Recognition of major sperm protein by a helical minibinder

A surface made of strands and loops poses a mixed chemical problem. Nonpolar patches lie among charged side chains and exposed backbone, and a partner that displaces water from them must make up for the hydrogen bonds lost. The major sperm protein of Rhabditida nematodes presented such a surface to a 79-residue minibinder.

Target sequence: MADAPPPEAAGAPPPDAAGGQAVLSIDPPVACVPASGGQSVHQVTNPTGLRLAFKVKSTNNNDYRLKPVYGIVEPSSATAIEITRSAGPPKEDKFVILFKEAPPNSDPATLFKDGTAIGEINLPVNAQ

Starting binder sequence: NELLRGLSPEEREGLEIARRRPLLARFHLRRYAKKGYSPRRAVRTFLRNIRLQYLANQAARADPEKYETAEEAARRRRQ

A model of the two together, with the target as the first chain:
């Protein structure tokens, strides 16, 4: 069966089958929180053999707190991100989780100081 | 495969995306099984979720927004 690869573009998830290609996923892939406030918890999964660091950015740091902002997902493992919203008007927002390979014993906050990433996950957020 | 019969159009889109993601598929199907999902429910859930993730990435590419960490936002407010 011939493959139908997605368009090559910044932020497109790489194939995960060839080894050494970094890919993360997020589940659930959409955050739904009450506009009056609440919490949403998401699993970030690393199915690869690579140790991956991540950094989370938001379009709305006034209404949302993220825990953690930086982290590590070990090979073949998952970790949790918690999103907490304060009360405010309904609004659509987005988070991005940037990721890159992490050497052993590295600090993810330090790793991202050079402004590089090898991929990203986008998380839409609906507050209703 | 019997587990792939009767997929919705959205789930078939997810299947095309998932074909390039066998490690991710294996990870999540095991995870859903541990949570007590039937094999069919696990497959359908995975396909819907991978599709939604793909669409979110495509939308972000088409209309980039300004993103900051909490620390970056705090630093900007001081200027």
């Amino acid at each position: 069966m011939a493959d139908a690869p997605p368009p090559e573009a910044a932020g497109a998830p790489p194939p995960d089958a060839a080894g050494g290609q970094a890919v993360l996923s997020i589940d659930p892939p959409v955050a739904c929180v009450p506009a009056s406030g609440g919490q949403s918890v998401h699993q970030v999964t690393n199915p690869t053999g690579l140790r991956l660091a991540f950094k989370v950015k938001s379009t709305n740091n006034n209404d949302y707190r993220l825990k953690p902002v930086y982290g590590i997902v070990e090979p073949s493992s998952a970790t949790a991100i918690e999103i907490t919203r304060s009360a405010g008007p309904p609004k659509e927002d987005k988070f991005v989780i940037l990721f890159k390979e992490a050497p052993p014993n590295s600090d993810p906050a330090t790793l991202f100081k050079d402004g590089t990433a090898i991929g990203e996950i986008n998380l839409p957020v609906n507050a209703q | 495969n019997e587990l792939l019969r009767g997929l919705s159009p959205e789930e078939r889109e997810g299947l095309e995306i998932a074909r390039r993601r066998p490690l991710l598929a294996r990870f999540h199907l095991r995870r859903y099984a541990k949570k007590g999902y039937s094999p069919r429910r696990a497959v359908r859930t995975f396909l819907r979720n991978i599709r939604l993730q793909y669409l979110a990435n495509q939308a972000a590419r088409a209309d980039p927004e300004k993103y900051e960490t909490a620390e970056e936002a705090a630093r900007r407010r001081r200027q």

Every structure and outcome here was computed, and no measurement of affinity supports them.

In the starting model, the binder's second helix lay against target S25, D27, T45 and P47, and its third helix against target P29, N122 and P124. A long terminal loop ran past target K55, K57 and K94. Each variant carried one or two replacements in the binder and was compared with the running best.

The predicted binding call for D63->N was a gain. This loop position had no stable contact with the target as either aspartate or neutral asparagine, and binder R21 lost its contacts with target P13 and P14. The contacts did not explain the improvement, but N63 was carried forward.

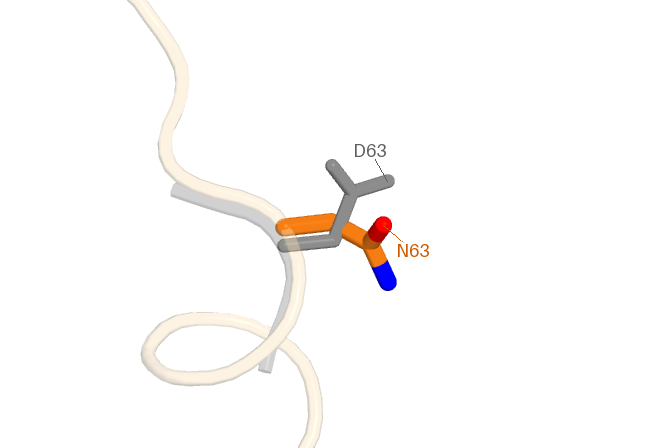
The D63->N site, with the old side chain gray and the new one orange; target residues, blue in close-ups, are too distant to be drawn here. The close-ups each come from a single predicted structure, whose polar contacts are dashed; the text goes by what most predictions agree on, which may be fewer bonds.

The K66->E form of the binder was predicted to grip the target far less tightly. Both side chains only grazed target S58 and T59, yet the pose shifted: binder L23 left target P47, and binder N57 lost a hydrogen bond to the backbone of target E120. Why reversing this loop charge should do so was unclear, and K66 stayed.

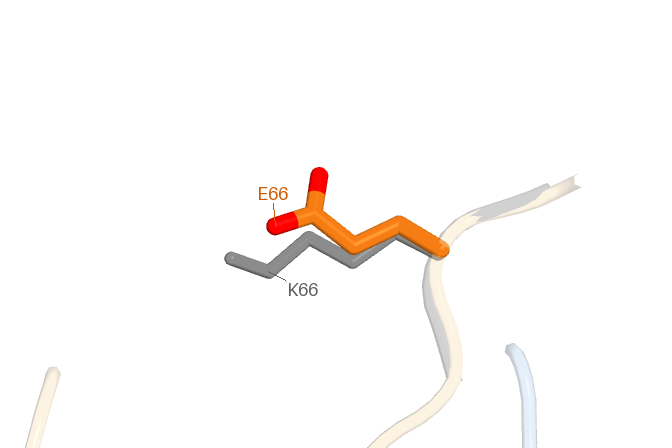
The K66->E site, with no target residue near enough to be drawn.

For the variant with N57->Q and T69->D, the computed strength of binding grew. In the loop, aspartate kept threonine's backbone hydrogen bond to target N61 and gave up packing against target K57 and V69, but formed a salt bridge with target K55. In the third helix, glutamine lost asparagine's hydrogen bonds to target E120 and N122. Charge pairing was a plausible source of the gain, although neither replacement was tested alone. Both entered the running best.

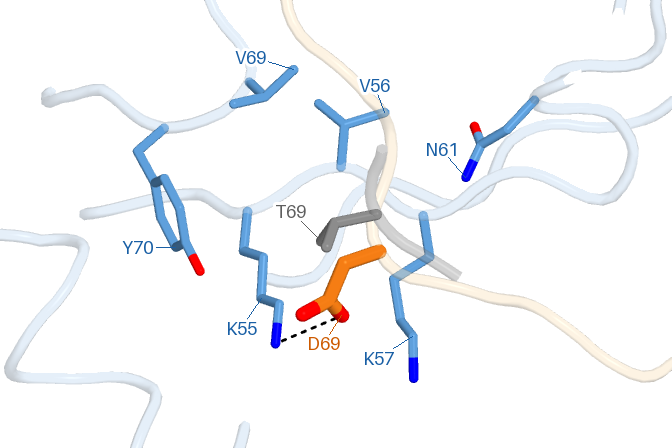
T69->D among target K55, V56, K57, N61, V69 and Y70.

The binder with L24->Y and K66->E was expected to bind far less avidly than the running best. Leucine, in the second helix, had rested against target S25, T45 and P47, with its backbone hydrogen-bonded to target D16. Tyrosine lay against target V23 instead, and binder F27 came away from target S76, S77 and A78. The ring may have been too bulky, but K66->E had already been harmful alone. Neither was kept.

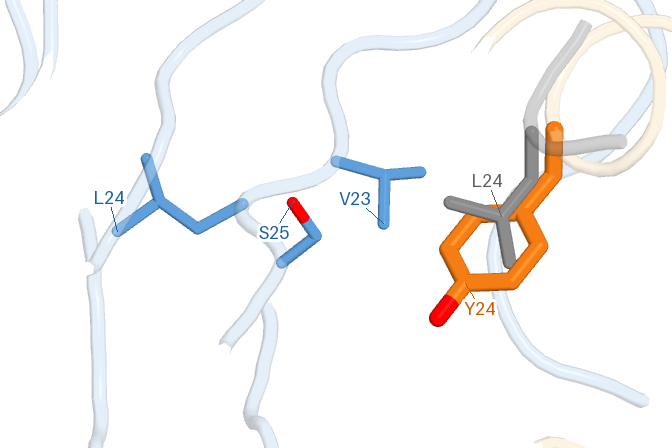
L24->Y beside target V23, L24 and S25, with the old binder laid onto the new pose.

Applied to this binder, R78->Q was predicted to be roughly neutral for binding. Neither residue held a lasting contact with the target, as might be expected so near the end of the chain. The running best was unchanged.

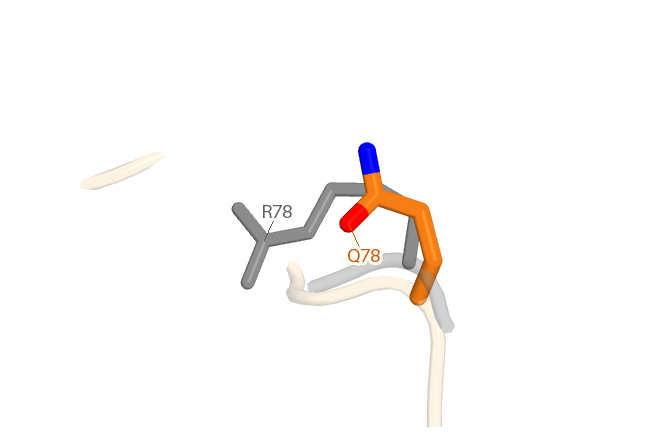
The R78->Q site, with no target residue near enough to be drawn.

The computed call for K66->E with R75->K was a loss. Binder position 66 again only brushed target S58 and T59, while lysine at 75 gave up arginine's marginal contact with target K67. These small differences offered little explanation. The pair was dropped, and K66->E had now accompanied a loss in three settings.

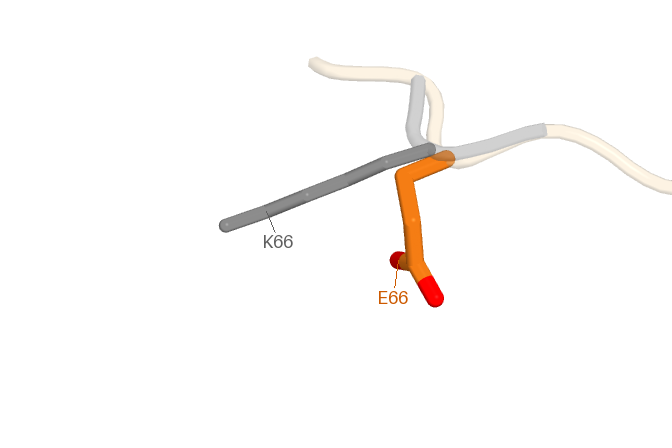
The K66->E site, with no target residue within drawing distance.

The form carrying L23->S and F27->G gripped the target far less tightly in the model. The phenylalanine ring had covered target T45, S76, S77 and A78, whereas glycine scarcely reached target P47. Serine lost leucine's packing and backbone hydrogen bond with target D16. Removing so much nonpolar surface probably loosened the second helix from the target, and glycine may also have destabilized the helix itself. Both were discarded.

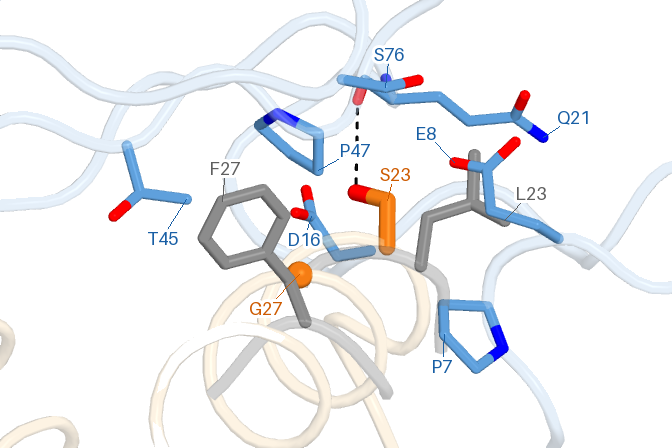
L23->S and F27->G, with target residues including D16, Q21, T45, P47 and S76.

For the variant with L24->Y and L52->A, predicted binding strength shrank sharply. Tyrosine again failed to reproduce the contacts of binder L24, only skimming target A22 and S25. Alanine, in the third helix, still touched target P29 as its predecessor had. A poor fit of tyrosine became more likely, though alanine's smaller surface could have contributed. Neither was retained.

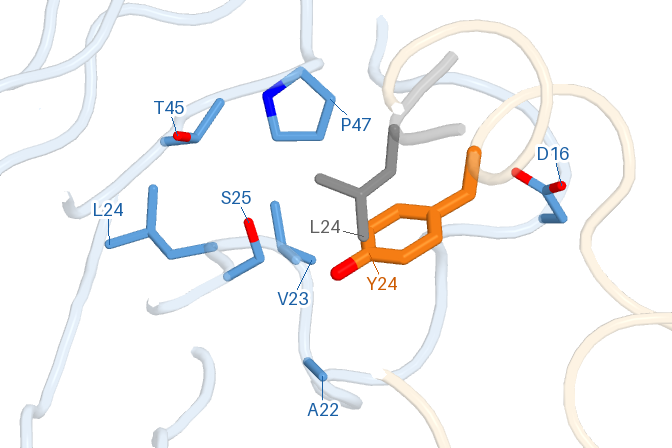
L24->Y among target D16, A22, V23, L24, S25, T45 and P47.

The binder with E71->Y and A73->E was expected to bind less avidly than the running best. Both loop positions kept their backbone hydrogen bonds to target L66 and their packing against target R65. Tyrosine, however, could not sustain the salt bridge to that arginine, and the new glutamate did not take it over. The lost ion pair may have mattered, as may the loss of binder contacts with target P15 and D16. The pair was set aside.

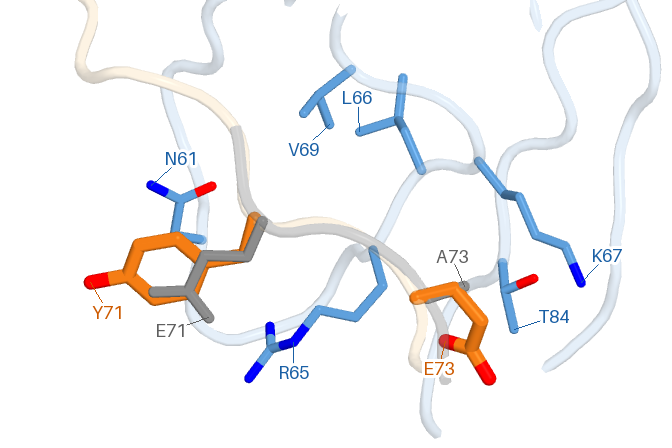
E71->Y and A73->E near target N61, R65, L66, K67, V69 and T84.

Applied together, R20->F and R31->L were predicted to be beneficial. Binder R20, in the first helix, had only grazed target P14, P15 and D16, and phenylalanine found no stable partner. Binder R31 had formed a salt bridge with target D27, whereas leucine merely brushed target T45. Nearby, binder F27 gained contact with target N46 and P47, and binder H28 moved its hydrogen bond from target S25 to T45. A better seating of the second helix may have outweighed the lost salt bridge, but neither replacement could be credited alone. Both were carried forward.

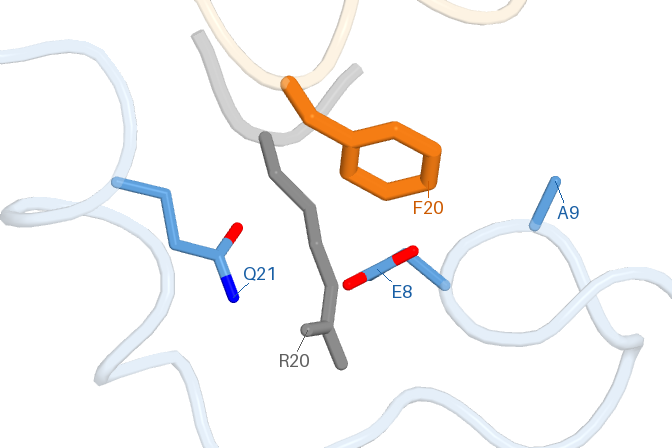
R20->F with target E8, A9 and Q21.

The predicted call for L23->V with R78->Y was a loss. Valine rested against target P47, which leucine by then hardly reached, and binder position 78 remained free of steady contact. The contacts did not account for the decline, although branched valine generally suits a helix less well than leucine. The running best stood.

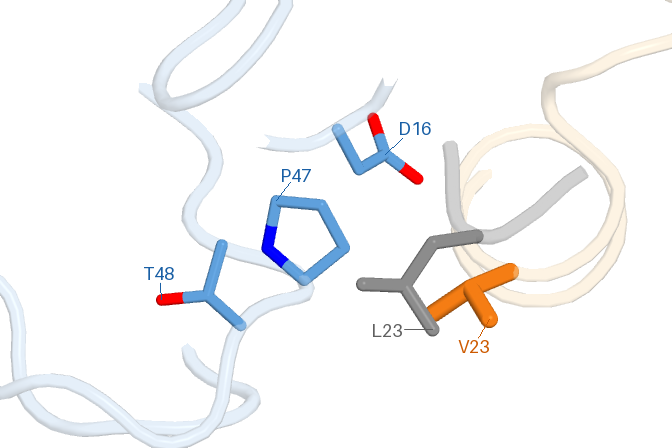
L23->V beside target D16, P47 and T48.

The form with H28->E and Q57->F was predicted to hold the target far less tightly, and it could not be placed reliably. Histidine had lain against target D27 and hydrogen-bonded to target T45, while glutamine had only brushed target N122. Glutamate beside that aspartate could have brought like charges together, but without a dependable structure this remained conjecture, and the phenylalanine could not be cleared. Neither was adopted.

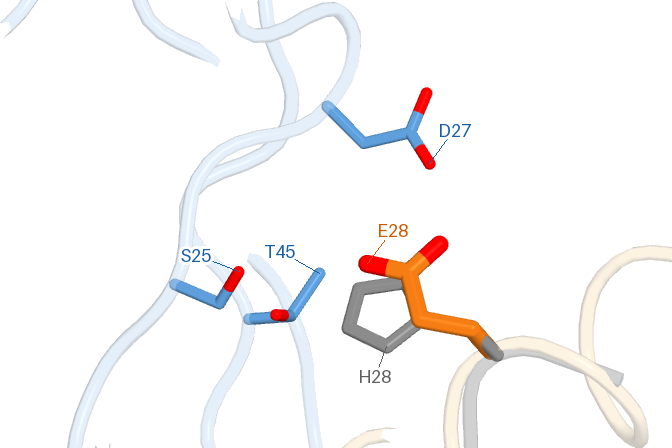
H28->E near target S25, D27 and T45, with the variant laid onto the earlier design's pose.

For the Q53->Y variant, the modelled strength of binding shrank. Glutamine, in the third helix, had both touched and hydrogen-bonded to target S25. Tyrosine spread across target S25, I26, P29 and I121 without that bond, while binder L52 lost contact with target V30 and binder A56 with target N122. The wider packing apparently did not repay these losses, even with new hydrogen bonds from binder Q57 to target N122. Q53 stayed.

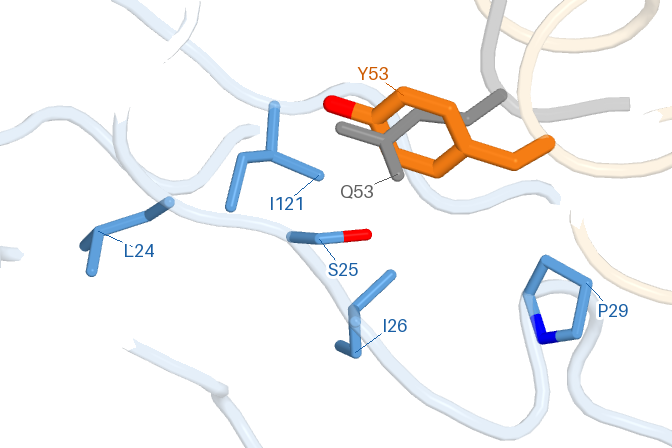
Q53->Y among target L24, S25, I26, P29 and I121.

The binder with Y67->K was expected to bind far less avidly than the running best. This loop tyrosine had spanned two stretches of the target, K57 to T59 and K94 to V96. Lysine reached only target S58 and V96. A slender chain probably could not replace the broad ring, and its positive charge may have been unwelcome among the target's lysines. The tyrosine was kept.

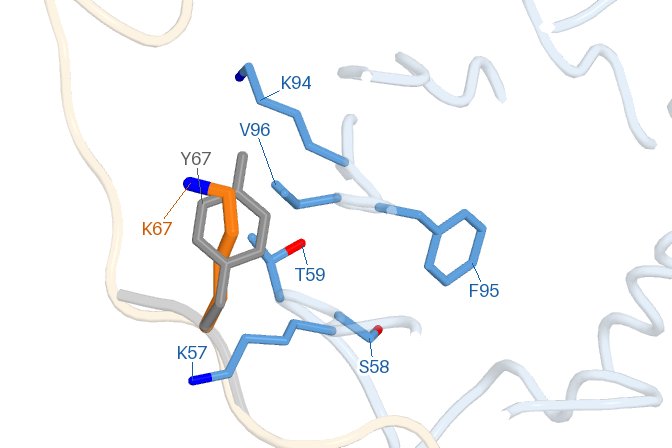
Y67->K among target K57, S58, T59, K94, F95 and V96.

In combination, Y67->R and A70->S were predicted to be strongly detrimental, and no trustworthy pose emerged. Alanine had fitted against target V56, K57 and V69 while pairing its backbone with that of target V56. Serine made this position more polar, and arginine again put a cation in place of the ring. The result was consistent with a need for tyrosine, although the effects could not be separated. Both were rejected.

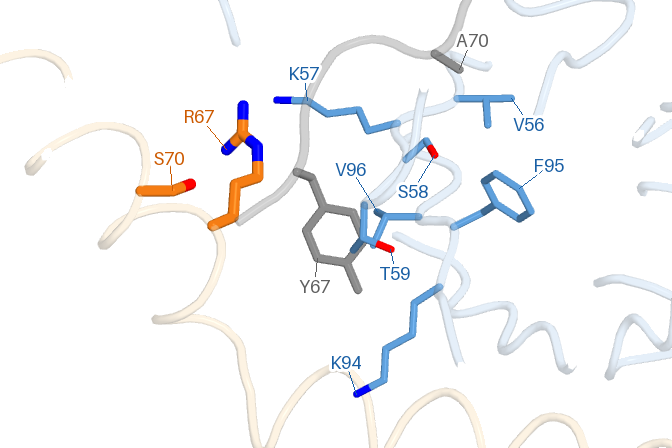
Y67->R and A70->S near target V56 to T59 and K94 to V96, with the variant laid onto the earlier design's pose.

The computed call for Q57->S with E71->M was a large loss. Glutamine had made only glancing contact with target N122, while glutamate had lain against target N61 and used its backbone to hydrogen-bond with target N61 and L66. Methionine could in principle make the same backbone bonds, and the variant's placement was too uncertain to reveal a cause. Neither replacement was taken up.

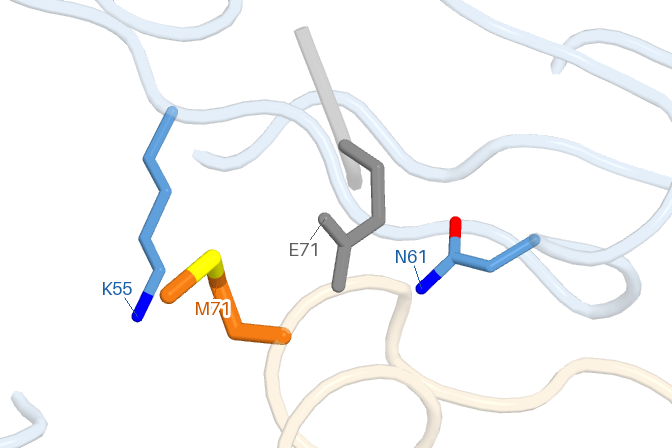
E71->M near target K55 and N61, with the variant laid onto the earlier design's pose.

The form with F27->P and L31->F was predicted to grip far less tightly. Binder F27 had covered target T45, N46, P47, S76 and S77, but proline only skimmed target T45 and P47. The new phenylalanine at 31 lost even leucine's light touch on target T45, and binder H28 and Q53 lost their hydrogen bonds to the target. Proline removed the aromatic surface and, lacking a backbone amide hydrogen, may have distorted the helix. The pair was discarded.

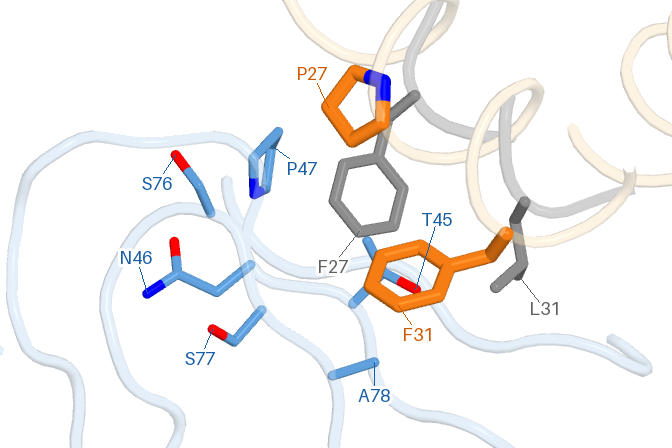
F27->P and L31->F with target T45, N46, P47, S76, S77 and A78.

The best design overall thus carried R20->F, R31->L, N57->Q, D63->N and T69->D. It was predicted to bind far better than the starting binder, and its interface was modelled with confidence.

Final binder sequence: NELLRGLSPEEREGLEIARFRPLLARFHLRLYAKKGYSPRRAVRTFLRNIRLQYLAQQAARANPEKYEDAEEAARRRRQ

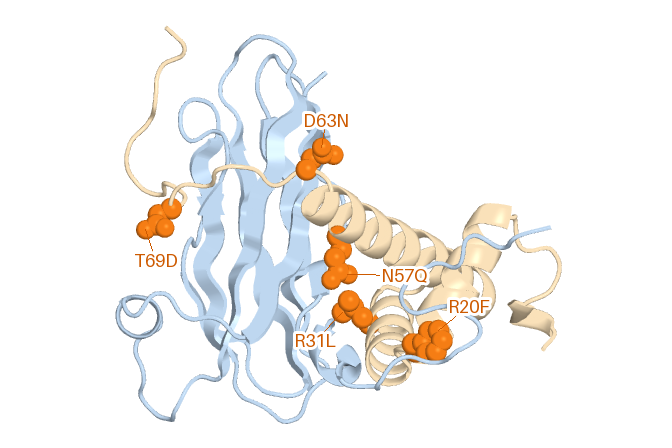
The whole final complex, with the target pale blue, the binder pale orange and the side chains that differ from the start shown as orange spheres.

The predictions favored a binder that engaged three regions of the target. On the second helix, they favored leucine at 24 against target S25 and P47, and an aromatic ring at 27 over target T45 to P47, S76 and S77. Binder H28 and Y32 added hydrogen bonds to target T45 and D27, while the salt bridge from position 31 was dispensable. On the third helix, hydrogen-bonding glutamine at 53 was preferred to tyrosine beside target S25, flanked by nonpolar L52 on target P29 and V30 and small A56 on target N122 and P124.

In the terminal loop, the predictions favored tyrosine at 67, with acidic residues at 65 and 69 facing target K94 and K55. The backbone of binder E68, A70 and E71 paired with that of target S58, V56 and L66. Single replacements argued against glutamate at 66, lysine at 67 and tyrosine at 53. Paired replacements argued, less directly, against tyrosine at 24, glycine or proline at 27, an acid at 28 and the removal of glutamate at 71. On the whole, the favored designs left the central packing residues intact and varied the charge and polarity around them.